Side-chain edits in a minibinder against a bacterial DUF433 domain-containing protein

We start with a helical minibinder of 93 residues, modelled with its second and fourth helices lying against a largely helical surface of the target, a bacterial DUF433 domain-containing protein. All the structures and outcomes here are computed predictions, not measurements.

The target sequence: MKSNVIISDPQIMGGTPVFKGTRVPMQTLIDYLEAGSTIEEFLEGFPTVDRQQVIDFFEETKERFLANA

The starting binder: SEDEIIEKAIKEIRKILKEEPNIARAIVKAIEVVLDALIEMLKKGAAKHAWRVVLKAAEAIKNNPKFSDKDVKKFLNMVRNLLLQVKRDAANQ

Co-folded model of the target and the binder:
Amino acid sequence: MKSNVIISDPQIMGGTPVFKGTRVPMQTLIDYLEAGSTIEEFLEGFPTVDRQQVIDFFEETKERFLANA
Amino acid sequence: SEDEIIEKAIKEIRKILKEEPNIARAIVKAIEVVLDALIEMLKKGAAKHAWRVVLKAAEAIKNNPKFSDKDVKKFLNMVRNLLLQVKRDAANQ
């Protein structure tokens, strides 16, 4: 299933999934959340990722959930 | 505010847990409410502690005697796996 917000490009971090237009791995957001950090702390630490991209990520997550539920 | 969105979501989740007789279906509905609340908080710029809604939802499940600790773990694992599915899908592109 293709993502409009998370891109894997071999020329960017060896194909590591990143937020589109950035070098910020999607895994970094997950790591922040699991460590008990806030989404605001993530956005402040990685300013190339904007709030809309995080919103789009959660909307894609919800779509996948409903499609597979 | 963030607190108002979270309180609304948790109130709705408590109602689902009380009224939905199928435990698995109640957990699925609770996850949808959690995701909707997260999205709403992000859109309104009220996302300072947005992940708190996940934790409070887990607490609501834990405090309902109909549900077990296994159900709480299932809820949390399902939320985590949903996030990881987007990562795996992107990696396979």
């Amino acid at each position: 299933m293709k993502s409009n917000v998370i891109i894997s490009d071999p020329q960017i971090m060896g194909g590591t999934p990143v937020f589109k237009g950035t070098r910020v791995p999607m895994q970094t957001l997950i790591d922040y959340l699991e460590a008990g950090s806030t989404i605001e702390e993530f956005l402040e630490g990685f300013p190339t990722v904007d709030r809309q991209q995080v919103i789009d990520f959660f909307e894609e997550t919800k779509e996948r959930f409903l499609a597979n539920a | 505010s963030e607190d108002e969105i979270i309180e609304k979501a948790i109130k709705e989740i408590r109602k689902i847990l009380k009224e939905e007789p199928n435990i698995a279906r109640a957990i699925v509905k609770a996850i949808e409410v959690v995701l909707d609340a997260l999205i709403e908080m992000l859109k309104k710029g009220a996302a300072k502690h947005a992940w708190r809604v996940v934790l409070k939802a887990a607490e609501a499940i834990k405090n309902n005697p109909k549900f077990s600790d296994k159900d709480v773990k299932k809820f949390l694992n399902m939320v985590r796996n949903l996030l990881l599915q987007v990562k795996r899908d992107a990696a396979n592109q």

Binder helix 2 lays hydrophobic side chains along the target's I55, F58 and F65, with salt bridges to E59 and K62 alongside. Helix 3 touches target L33, while helix 4 and the tail reach toward the target's N-terminus. Each round makes one edit to the current lead, the best design so far.

We begin in binder helix 3 with A50->L, where the alanine only grazes target I39. Owing to this edit, the complex is predicted to strengthen, and the variant becomes the current lead. The leucine rests against target L33 and I39, and binder W51 gains contact with target E34. The longer side chain probably fills hydrophobic space that a methyl group leaves open.

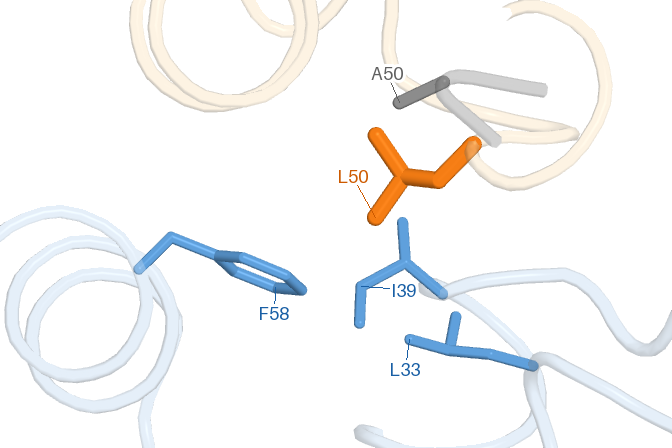
Binder A50->L, with the old side chain in gray, the new one in orange, and target L33, I39 and F58 in blue. In every panel, a dashed line is a polar contact in that particular model; the text goes by what most predictions agree on, which may be fewer bonds.

Next is A91->M in the binder's tail, where the alanine brushes target S8 and P17. With methionine in place, predicted binding is about the same as for the current lead, so alanine stays. The methionine only skims S8, and its extra length seems to find nothing to fill.

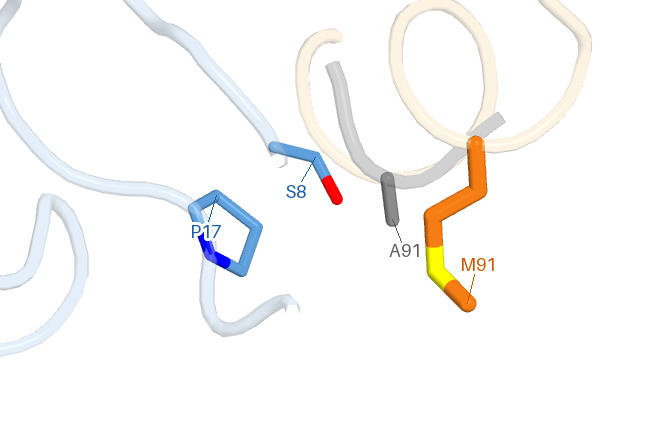
Binder A91->M beside target S8 and P17.

In binder helix 4, K87->Y replaces a lysine that lies against target P17 and M26 and hydrogen-bonds to Q27. The variant comes out level in predicted affinity and is set aside. Tyrosine keeps the packing but loses the hydrogen bond, which suggests that this bond is dispensable.

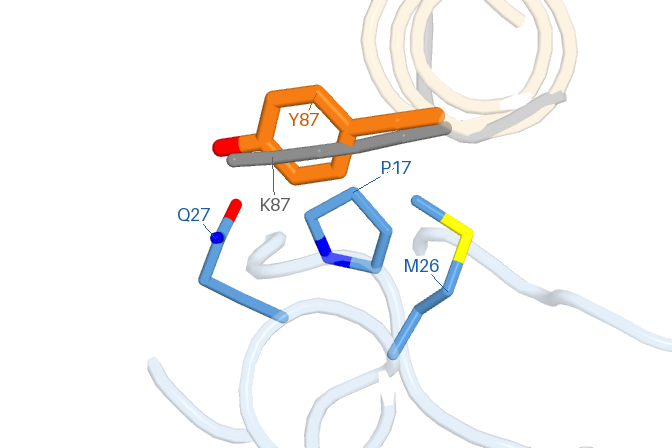
Binder K87->Y with target P17, M26 and Q27.

On the same helix, R80->N changes an arginine that forms a salt bridge with target E34. The modelled complex holds about as well as before, and the current lead stands. Asparagine hardly reaches E34, and binder L83 loses contact with target F58. The salt bridge apparently adds little, as is common when water competes for the charges.

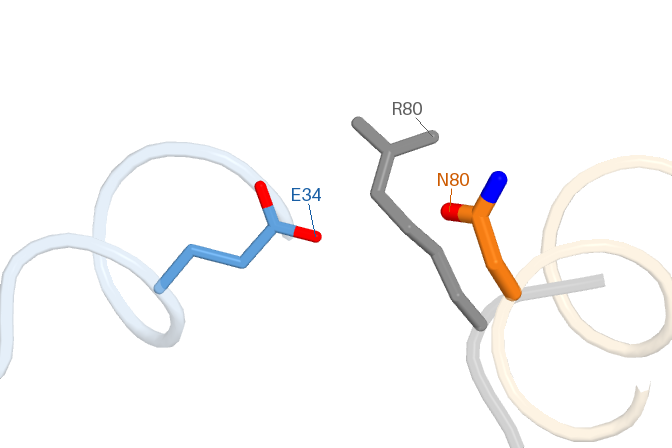
Binder R80->N near target E34.

Over in binder helix 2, we have K43->R. This lysine touches target I55 and pairs with the charge of E59. With arginine in place, expected binding matches that of the current lead, which keeps its lysine. Arginine makes the same contacts, so either long, positive side chain seems to serve.

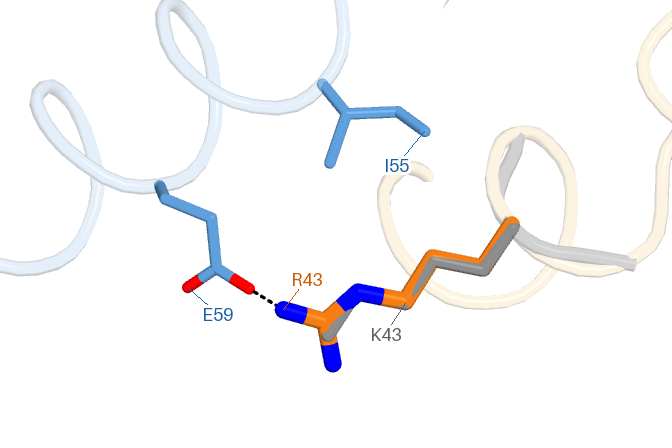
Binder K43->R with target I55 and E59.

K87->W takes us back to the binder lysine that meets target P17, M26 and Q27. The result is parity in predicted affinity, so lysine remains. Tryptophan contacts target S3, I6, M26, F57, E60, T61 and R64, with a hydrogen bond to T61. These contacts do not explain why such a broad footprint brings no gain.

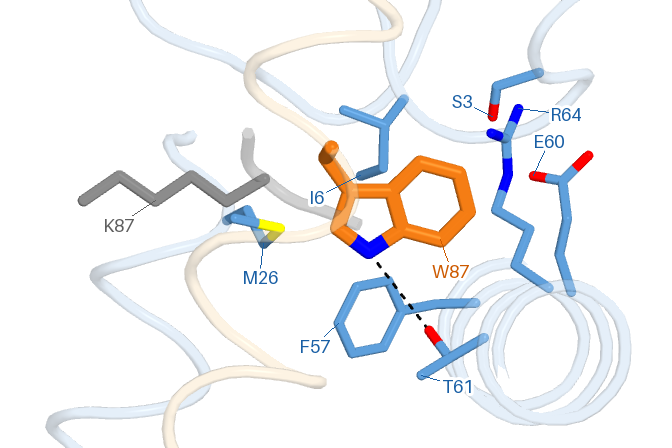
Binder K87->W among target S3, I6, M26, F57, E60, T61 and R64.

Now consider I39->V in the binder's helix 2, where isoleucine sits against target F58, E59 and K62. The edit leaves the predicted strength of the complex about unchanged and is not carried forward. Valine loses K62, while binder K43 gains packing with target E59 and binder L83 with target T61. These small shifts may cancel.

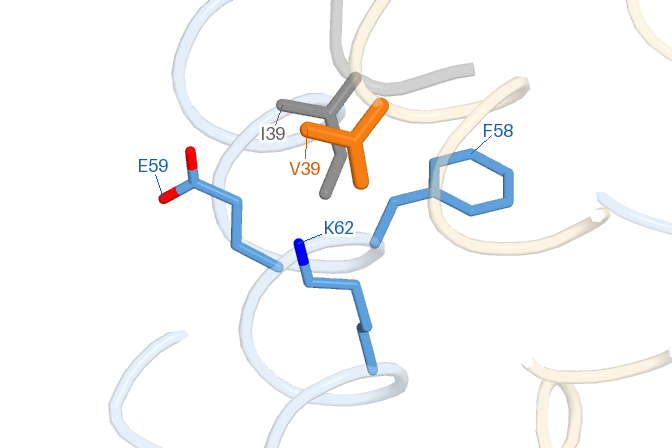
Binder I39->V facing target F58, E59 and K62.

Back in the tail, A91->I replaces the alanine that lightly touches target S8 and P17. With isoleucine there, computed binding is comparable to the current lead's, and we keep alanine. Isoleucine settles on P17, and binder L83 and D89 pick up target T61 and M1, respectively. The added surface at the tail may be too peripheral to matter.

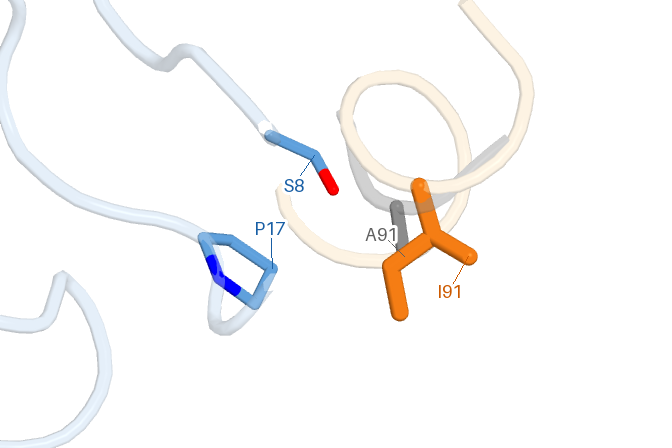
Binder A91->I beside target S8 and P17.

The next round is L82->A in binder helix 4, where leucine leans on target T61 and F65. This variant gains predicted affinity and becomes the current lead. Alanine still touches F65, and new packing appears between binder D36 and target K62, binder L83 and target T61, and binder V86 and target E60. Removing bulk plausibly lets the surrounding residues seat more closely.

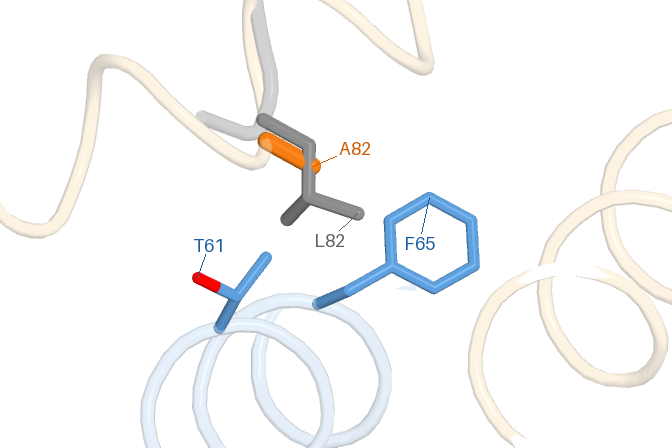
Binder L82->A with target T61 and F65.

In helix 2, L38->I changes a binder leucine that rests on target F58. Owing to the swap, the modelled complex strengthens, and we carry it forward. Isoleucine keeps the F58 contact, binder V28 reaches target A69, and the backbone of binder L42 hydrogen-bonds to target R51. Since the two side chains are isomers, the benefit probably comes from shape, with the branch now nearer the backbone.

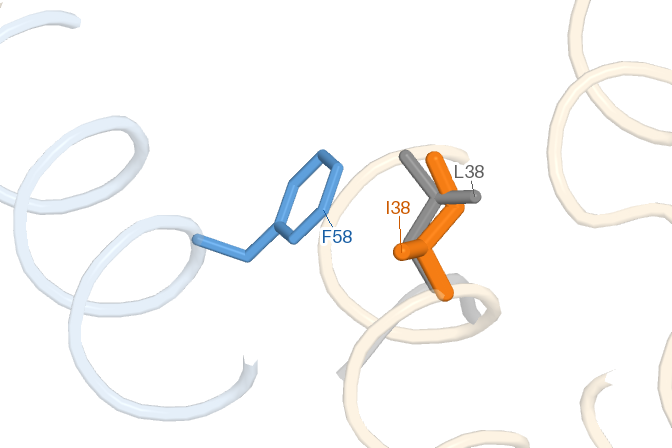
Binder L38->I against target F58.

One helical turn away is L35->F, at a leucine touching target T61, K62 and F65. With phenylalanine in place, predicted binding is much like that of the current lead, so leucine stays. The ring meets the same residues, while the backbone bond from binder L42 to target R51 disappears. The site seems to accept a larger hydrophobic group without rewarding it.

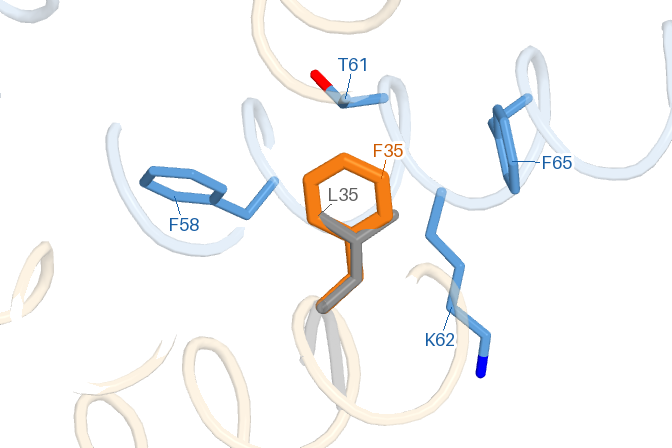
Binder L35->F among target F58, T61, K62 and F65.

Further along helix 2 comes L42->W. The leucine nestles against target V54, I55 and F58, with its backbone bonded to R51. The variant shows a large loss of predicted affinity and is dropped. Tryptophan contacts target I39, R51, V54 and I55 and hydrogen-bonds to the R51 backbone, but leaves F58. Binder L50 now touches target F58, and binder L84 target I30. The bulky ring may force a poorer fit, despite these new contacts.

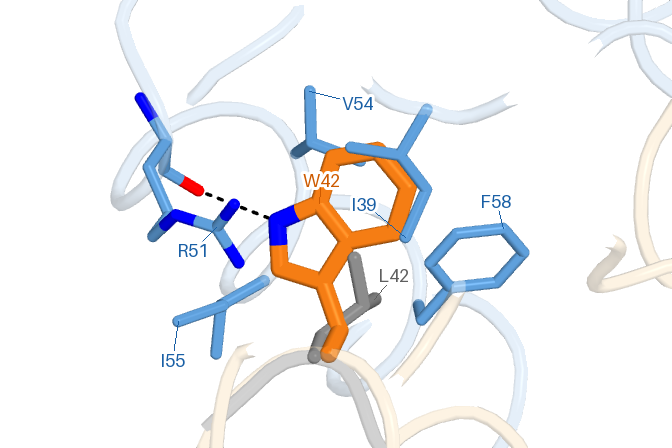
Binder L42->W among target I39, R51, V54, I55 and F58.

In the following binder loop, G45->H replaces a glycine in faint contact with target E40 and R51. After this edit, the complex is predicted to hold much as before, and glycine stays. Histidine lies against R51, perhaps too exposed there to add much.

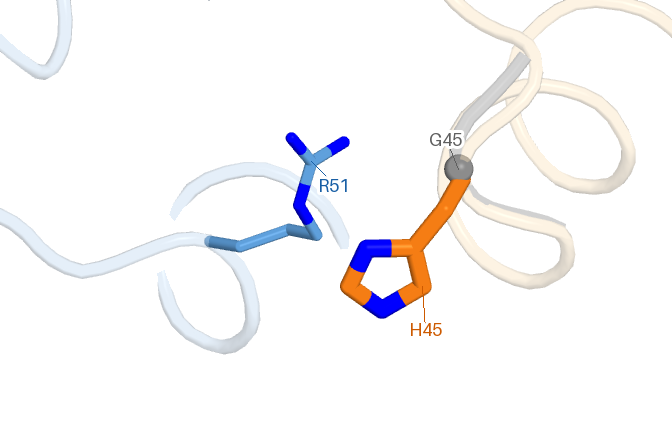
Binder G45->H near target R51.

At the end of binder helix 4, we have D89->Y. The aspartate touches target M1 and R64, forming a salt bridge with the latter. With tyrosine in place, predicted binding is far stronger than for the current lead, and this variant takes over. Tyrosine packs against target S3 and R64, and its backbone hydrogen-bonds to that of S3. Binder L84 gains target I30, and binder Q85 meets target R64 and hydrogen-bonds to N68, although binder L35, V86 and Q93 lose target F65, M26 and K2, respectively. The ring likely helps seat this end of the binder between the target's N-terminal segment and its helix.

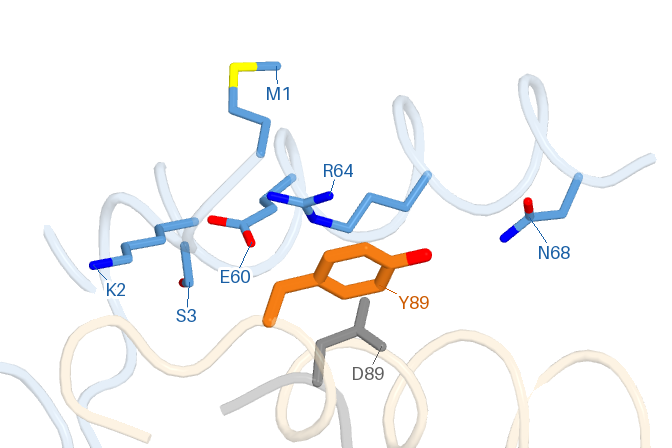
Binder D89->Y among target M1, K2, S3, E60, R64 and N68.

A91->K revisits the tail, where the alanine now touches target K2 and shares a backbone hydrogen bond with I6. Predicted affinity comes out even, and the current lead is unchanged. Lysine only brushes target K2 and S8, and the backbone bond is gone. The contacts alone do not tell us why that loss is tolerated.

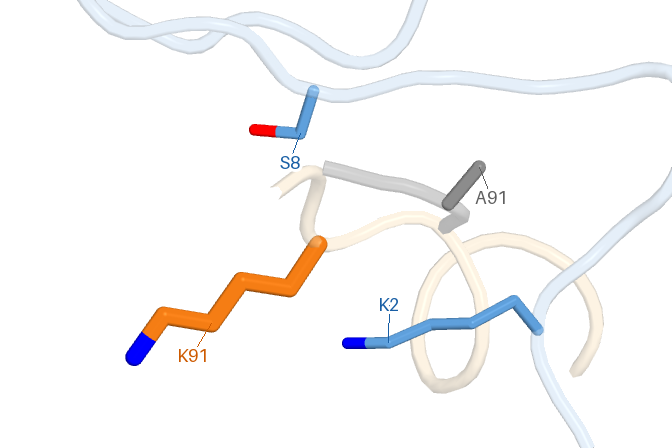
Binder A91->K near target K2 and S8, with the old binder laid onto the new pose.

Next door, A90->I changes a binder alanine tucked against target I6, I7 and S8. Owing to this edit, the complex is predicted to weaken greatly, so alanine is retained. Isoleucine keeps I6 and S8 but loses I7. Binder Q85 also loses its bond to target N68, and binder V86 loses target E60 and T61. A branched side chain probably lacks room here and pushes helix 4 away.

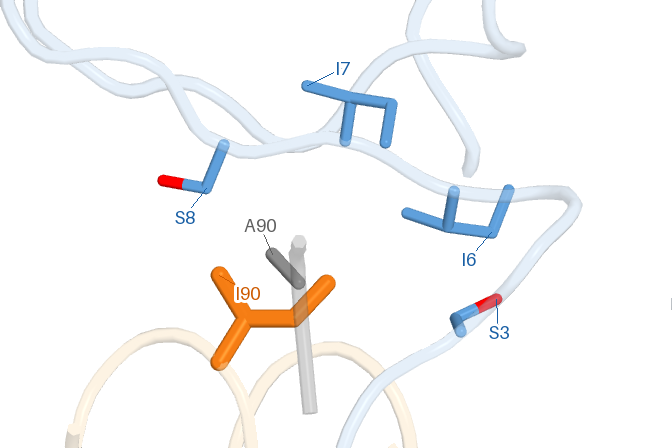
Binder A90->I with target S3, I6, I7 and S8.

The best design overall carries A50->L, L82->A, L38->I and D89->Y. It is predicted to bind far better than the start, and its interface is modelled with confidence.

Its sequence: SEDEIIEKAIKEIRKILKEEPNIARAIVKAIEVVLDAIIEMLKKGAAKHLWRVVLKAAEAIKNNPKFSDKDVKKFLNMVRNALLQVKRYAANQ

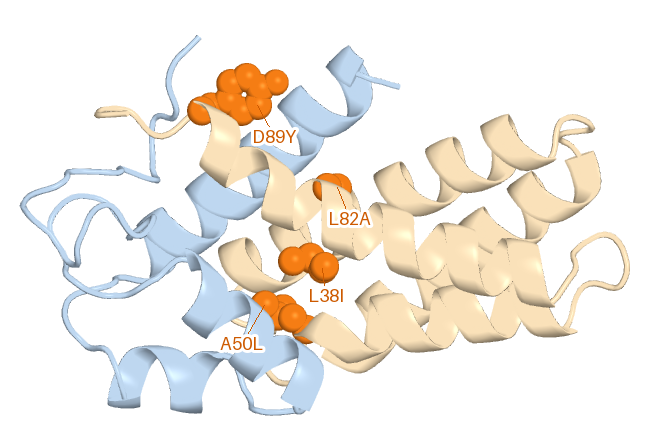
The whole final complex, with the target in pale blue, the binder in pale orange, and side chains that differ from the start as orange spheres.

So what does this target want? The predictions favor well-fitted aliphatic side chains on its hydrophobic face: binder leucine 50 against target L33 and I39, isoleucine 38 against target F58, and leucine 42 against target V54, I55 and F58. They strongly favor tyrosine over aspartate at binder position 89, between target S3 and R64. They also favor small residues where the chains appear to come close, with alanine at binder position 82 beside target F65 and at 90 beside target I6, I7 and S8.

The substitutions tried at binder positions 35, 39, 43, 45, 80, 87 and 91 make little predicted difference, even when they add contacts or remove a salt bridge. What the predictions advise against is extra bulk where the fit already seems snug, above all tryptophan at binder position 42 and isoleucine at 90.